Q: The target is a phosphoesterase from the FCB group.

Target sequence: MDTHQTTTVAIISDSHDLVRPEIENFLRSSDLVVHAGDVGSDQTLEGFLSLNDDITLVRGNVDLDTKVSRLPERAILEVEGRSIHIVHDITTFSPGADAPDIVVFGHSHRPLEEKKGNTLFVNPGSIGPRRFSLPISYASLDLAEDVFSLQFHTIAP

Starting binder: SLLEKMLKAIEEEDEIMINYMYSELEDNGFGEAALEIEKKYPKGMSSSKDEMIKVAKKYIKLNQ

A model of the two together, with the target as the first chain:
Amino acid sequence: MDTHQTTTVAIISDSHDLVRPEIENFLRSSDLVVHAGDVGSDQTLEGFLSLNDDITLVRGNVDLDTKVSRLPERAILEVEGRSIHIVHDITTFSPGADAPDIVVFGHSHRPLEEKKGNTLFVNPGSIGPRRFSLPISYASLDLAEDVFSLQFHTIAP
Amino acid sequence: SLLEKMLKAIEEEDEIMINYMYSELEDNGFGEAALEIEKKYPKGMSSSKDEMIKVAKKYIKLNQ
């Protein structure tokens, strides 16, 4: 099979016990899902798993139930030749010998895309309950050998 | 202190740490400071830095 297909990675975080109907089809159709922590509960974890079981999750501050408390603090993916590191708390990130291509983090509920050196730092924001005037946001990353495309998406009030 | 960490992040133009520090401030009783600093940011770091610094310093003084 010789295709130049793009791998779509859904990047979400800080769901805080909410699986939003508005993103369900996006999660189902994505090739991979990354959740940067603060899932909320075991029930919410099962909700995301039912939408796409190709999902990598890390533990956030509120993840205290039995299953979510066992999520790793850090995860590493290799996708289309790129390294993606996931942490909830960016202060725990250390690149080691080789800087990753992408670091995904959460916590602040505020979307951010910022390049430092050769590493792109991404906070997708929160798909959870609305907090203050912050957007409800998530990101998509399309990857192929010659494709690197990050887009942020918001859910309108 | 958390406010001094935020001030340092702003002075260094460390947008990743600024992003992180909003929630640290909010979760630890400094939500008014976080909100006021964030209101200065939409003009971009180069335009807003001095105003963000002034706000951070105001709250540091208030909490001495």

A: All structures and binding outcomes here are computed predictions, not laboratory measurements.

Q: What does the binder edit I16->K do?

A: Predicted affinity decreases sharply. In the incumbent, the best design so far, I16 on helix 2 rests against target I90, F105, E114, K116 and F121. The variant has no reliable pose, probably because this largely hydrophobic patch accommodates a charge poorly.

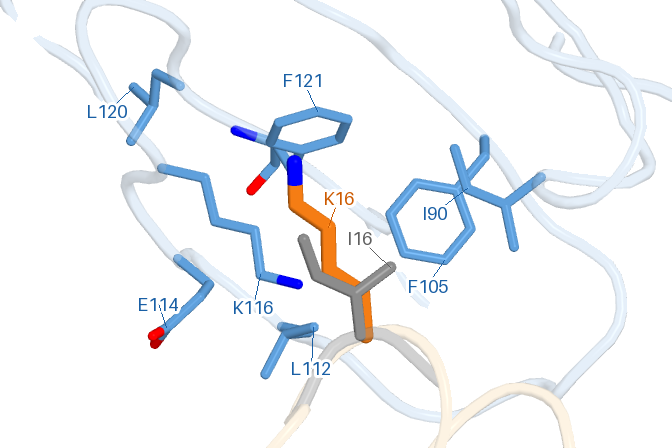
I16->K overlaid on the incumbent's pose near target I90, F105 and F121, with the old side chain gray, the new orange and target residues blue. In every panel, a dashed line is a polar contact in that particular model; the description keeps to bonds found in a majority of the models.

Q: And Y22->F, further along helix 2?

A: Predicted binding is essentially unchanged. Both rings lie against target R110, so the hydroxyl seems dispensable. Binder E38 stops packing against that arginine, at no evident cost.

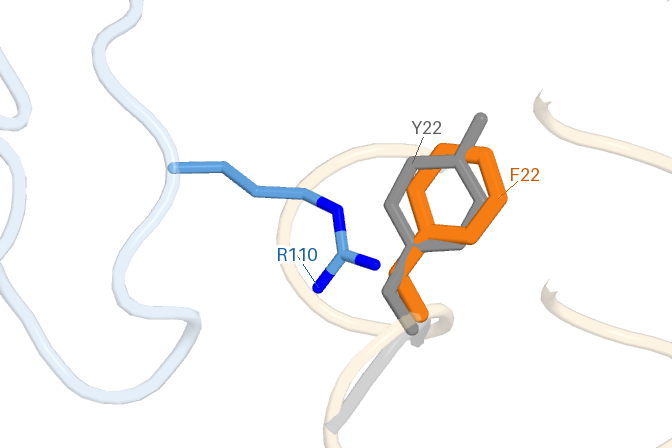
Y22->F beside target R110.

Q: What about S47->E, in helix 4?

A: The predicted effect is neutral. Neither serine nor glutamate makes lasting contact with the target here.

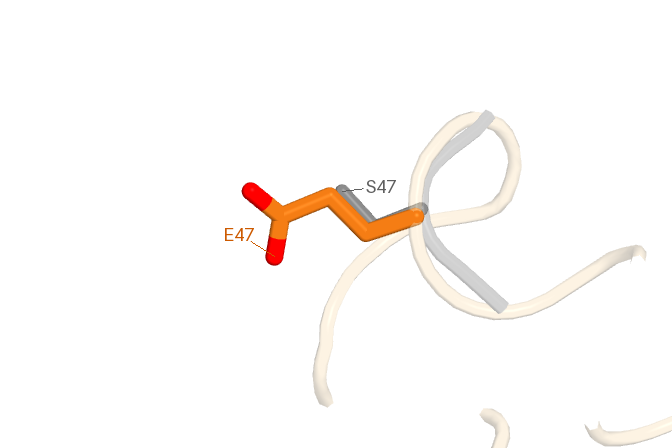
S47->E, with no target residue close enough to draw.

Q: How does S23->P/E26->R/E38->N fare?

A: Predicted affinity holds about level. Proline still touches target H107 and S108 but loses serine's hydrogen bond to the H107 backbone. Binder R26 gives up salt bridges to target R110 and R131, meeting F132 and the like charge of R131 instead. Binder N38 replaces a salt bridge to R110 with a hydrogen bond. These salt bridges appear expendable, though the edits could offset one another.

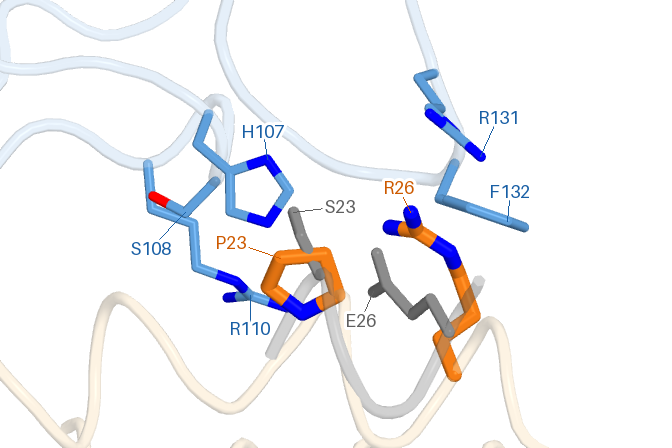
S23->P/E26->R near target H107, S108, R110, R131 and F132.

Q: What happens with E38->R, on helix 3?

A: It is predicted to destabilize the complex. The glutamate pairs with target R110, whereas the variant cannot be placed with confidence. Repulsion between the two arginines is a plausible cause.

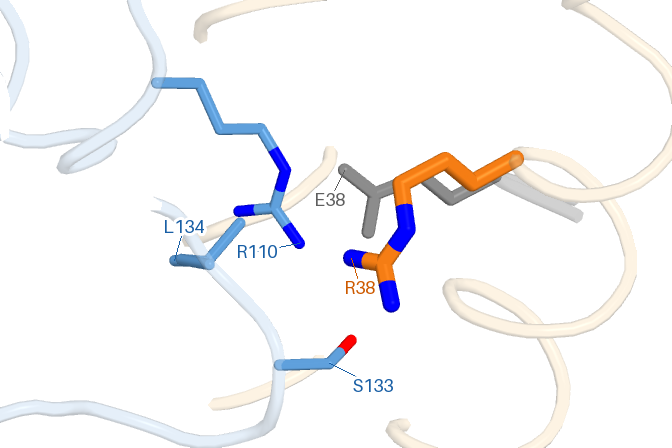
E38->R near target R110, S133 and L134.

Q: And E24->Q, on helix 2?

A: Predicted binding stays much the same. Glutamate hydrogen-bonds to target H107, which glutamine only grazes, so that bond seems to matter little. Binder S23 also shifts its hydrogen bond from the backbone of H107 to the side chain.

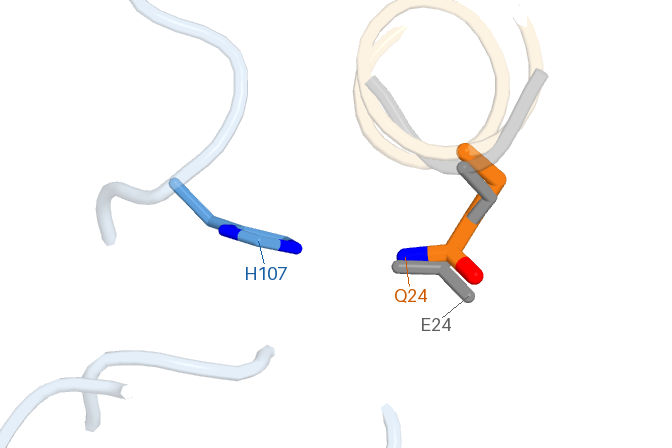
E24->Q beside target H107.

Q: What comes of N19->D/S23->M/G31->K?

A: Predicted binding is reduced. In the incumbent, N19 hydrogen-bonds to target S108, N123 and the R110 backbone, S23 bonds to the H107 backbone, and G31 in helix 3 has no stable contact. Disturbing those bonds may hurt, but without a dependable pose or separate edits, the cause stays open.

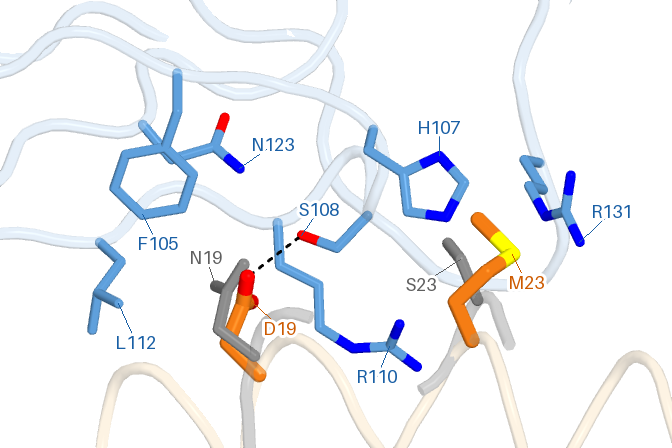
N19->D/S23->M near target H107, S108, R110 and N123.

Q: What about D14->E/E15->H/I16->D?

A: The predicted effect is strongly negative, and no trustworthy pose emerges. In the incumbent, loop residue D14 forms a salt bridge with target K116, and E15 lies by target E114. A charge replacing I16 is the likeliest culprit, given the lysine result, but this variant does not isolate it.

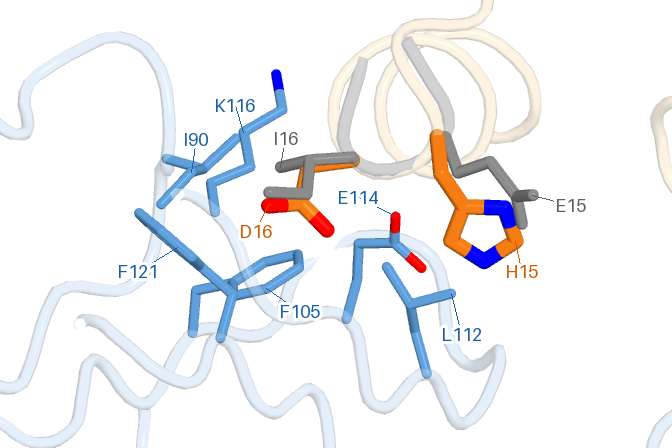
E15->H/I16->D overlaid on the incumbent's pose near target F105, E114, K116 and F121.

Q: How does E38->Y compare?

A: Predicted affinity is about the same. Tyrosine forfeits the salt bridge but leans on target R110 and L134, while binder L35 reaches target F132. Together with the asparagine and arginine variants, this suggests that position 38 tolerates neutral side chains better than a positive one.

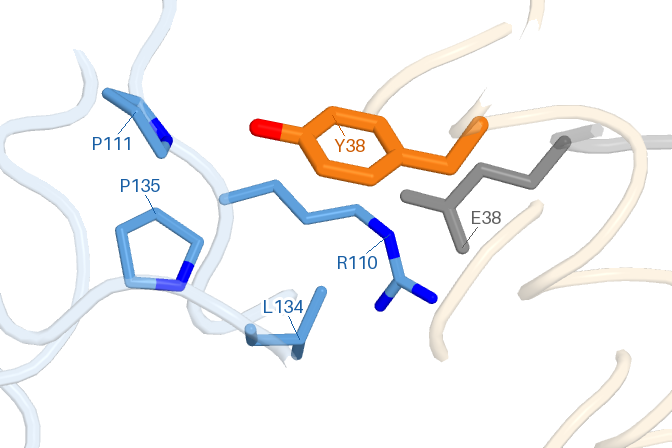
E38->Y near target R110, P111 and L134.

Q: And I16->E?

A: The edit is predicted to destabilize the complex severely. Isoleucine's fit against target I90, F105 and F121 gives way to an uncertain pose. Either sign of charge fares badly, which points to a need for hydrophobic packing.

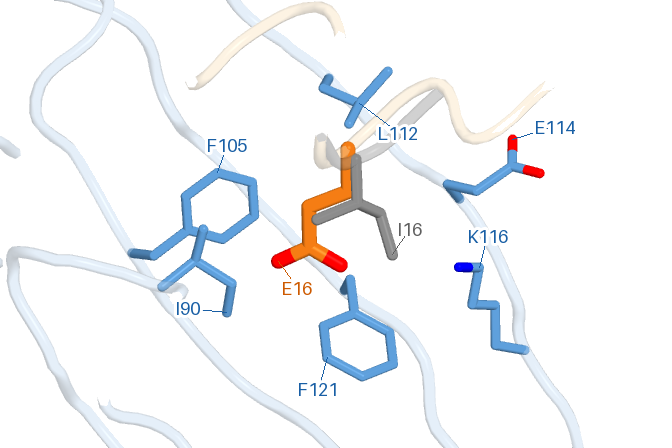
I16->E overlaid on the incumbent's pose near target I90, F105 and F121.

Q: What does E15->R/Y22->L/E26->Q do?

A: Predicted affinity increases greatly, and this variant becomes the incumbent. Binder R15 still touches target E114, without the former clash of negative charges. Leucine takes over tyrosine's contact with target R110. Binder Q26 trades two salt bridges for a hydrogen bond to R110 and packing against target F132, while binder S23 loses touch with target H107. Relief of repulsion may help, but no single edit can take the credit.

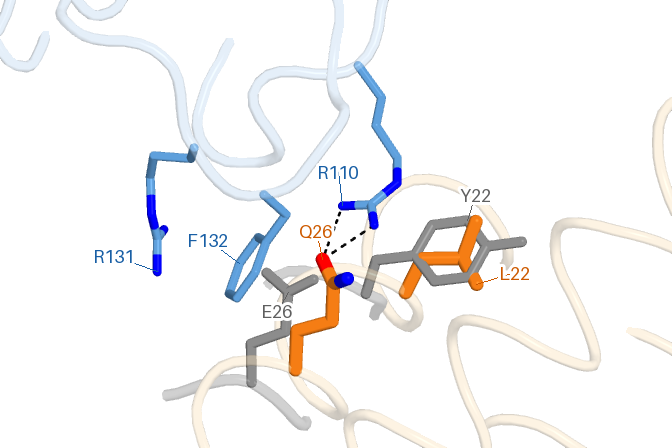
Y22->L/E26->Q near target R110, R131 and F132.

Q: What about P42->E, in helix 3?

A: Predicted binding is improved, so the edit is carried forward. Neither residue has a persistent target contact. Elsewhere, binder Y20 gains a hydrogen bond to target D89, while binder N19 loses its bonds to target S108 and the R110 backbone and rests against R110 instead. Removing proline may steady the helix, but the contacts offer no direct explanation.

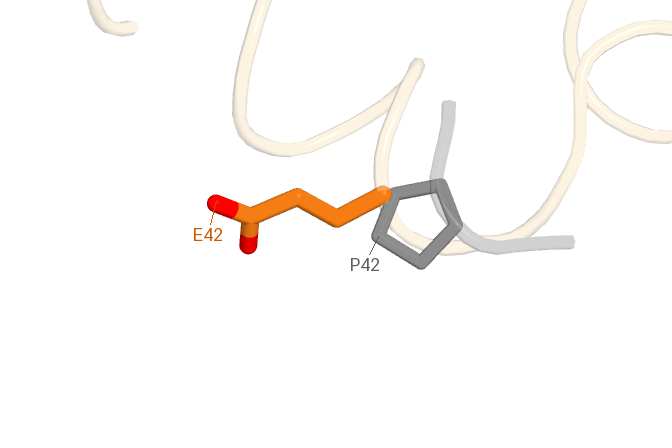
P42->E, with no target residue within drawing range.

Q: And S23->M by itself?

A: It is predicted to stabilize the complex and joins the incumbent. Serine touches only target S108, whereas methionine spans H107, S108 and H109. Its longer, flexible side chain probably covers this loop more fully. The earlier loss with N19->D/S23->M/G31->K may therefore reflect the other edits or the different background.

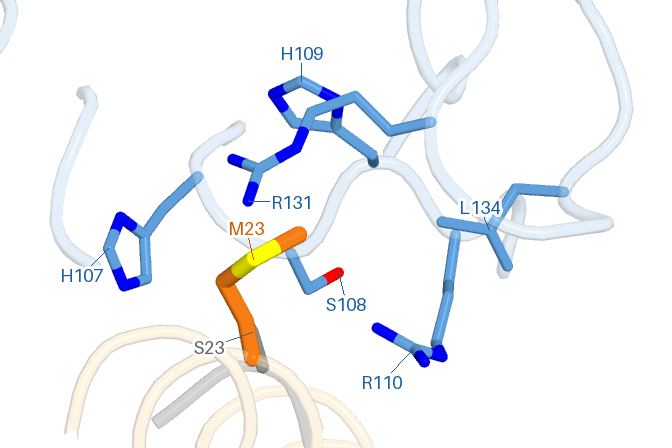
S23->M near target H107, S108 and H109.

Q: How does I16->R fare?

A: Predicted binding is greatly reduced. Arginine keeps contact with target F105, L112 and F121 and forms a salt bridge with E114, but loses I90 and sits near the positive K116. Binder D14 also loses its salt bridge to K116. The new ion pair apparently cannot repay the cost of a charge in this patch.

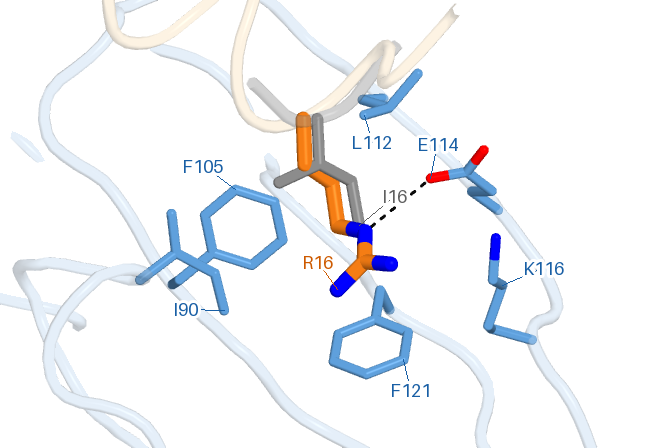
I16->R near target I90, F105, E114, K116 and F121.

Q: What happens with N19->M/L22->Y/M23->S?

A: Predicted affinity decreases steeply. Binder M19 adds contact with target L112, and Y22 stays against target R110, but S23 retains only target S108. Undoing the favorable methionine at 23 probably contributes, although the other edits' shares are unknown.

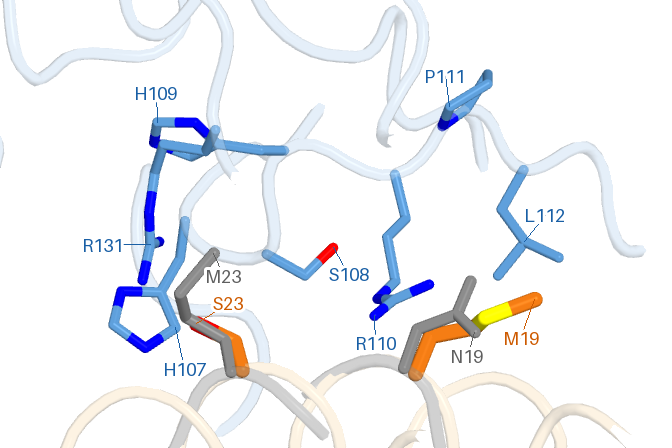
N19->M/M23->S near target H107, S108, H109, R110 and L112.

Q: What about S47->A?

A: The predicted effect is negligible. Like serine and glutamate, alanine here makes no sustained contact with the target.

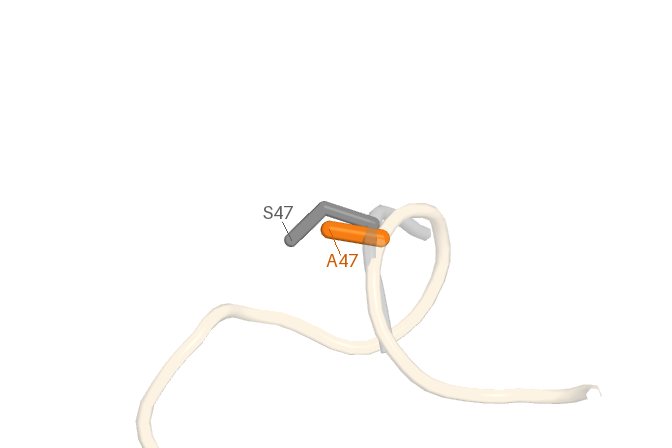
S47->A, with no target residue near enough to show.

Q: And L22->F?

A: The predicted effect is negative. Both side chains meet target R110, but neighboring contacts shift. Binder R15 leaves target L112 and binder Y20 loses its bond to target D89, while binder N19 regains its bonds to target S108 and the R110 backbone. Since phenylalanine and tyrosine performed alike earlier, leucine may suit this spot better than an aromatic ring.

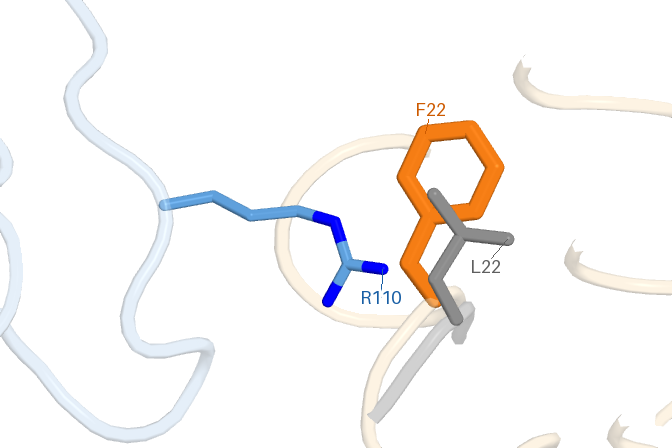
L22->F beside target R110.

Q: What does N19->D/M23->K/Q26->E do?

A: Predicted binding is roughly unchanged, and the incumbent stays. Aspartate keeps asparagine's contact with target R110. Lysine still covers target H107 and S108, but loses H109 and approaches the positive R131. Binder E26 restores salt bridges to R110 and R131 while still touching target F132. Gains and losses may cancel.

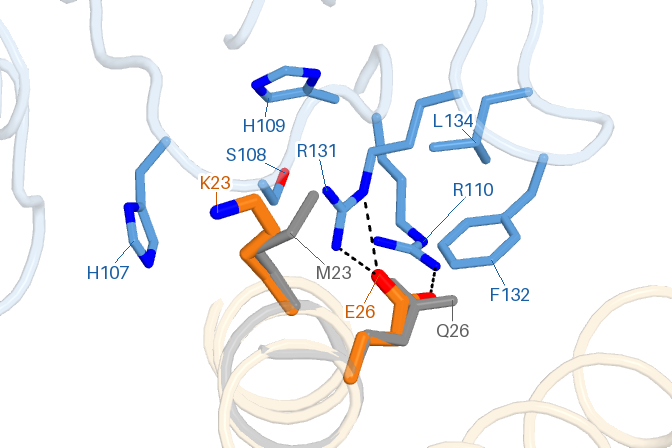
M23->K/Q26->E near target H107, S108, R110, R131 and F132.

Q: Which design is best overall?

A: The one carrying E15->R/Y22->L/S23->M/E26->Q/P42->E. Its predicted binding is greatly improved over the start, with a confidently modelled interface.

Final binder: SLLEKMLKAIEEEDRIMINYMLMELQDNGFGEAALEIEKKYEKGMSSSKDEMIKVAKKYIKLNQ

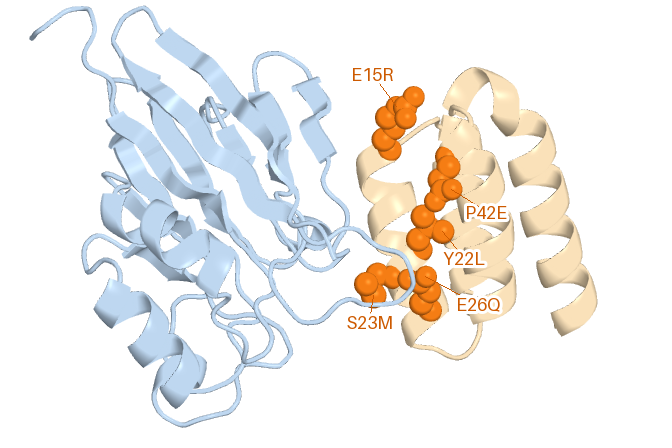
The final complex, with the target pale blue, the binder pale orange and side chains that differ from the start as orange spheres.

Q: What does this target want from a binder?

A: The predictions favor an interface carried by helix 2, anchored by hydrophobic I16 against target I90, F105, L112 and F121. They also favor a long methionine at 23 across target H107 to H109, and leucine over phenylalanine at 22 against target R110. Binder R15 beside target E114 and Q26 beside target R110 and F132 are supported only jointly with L22. Away from the interface, glutamate is preferred to proline at 42.

Binder Y20 against target D89, T91 and H107, and D27 paired with target R131, belong to the modelled interface but are never varied. Positions 24 and 47 tolerate the replacements tried, and 38 accepts glutamate or tyrosine. The predictions chiefly warn against a charge at 16, and also against arginine at 38, facing target R110. Extra salt bridges or hydrogen bonds do not reliably raise predicted affinity.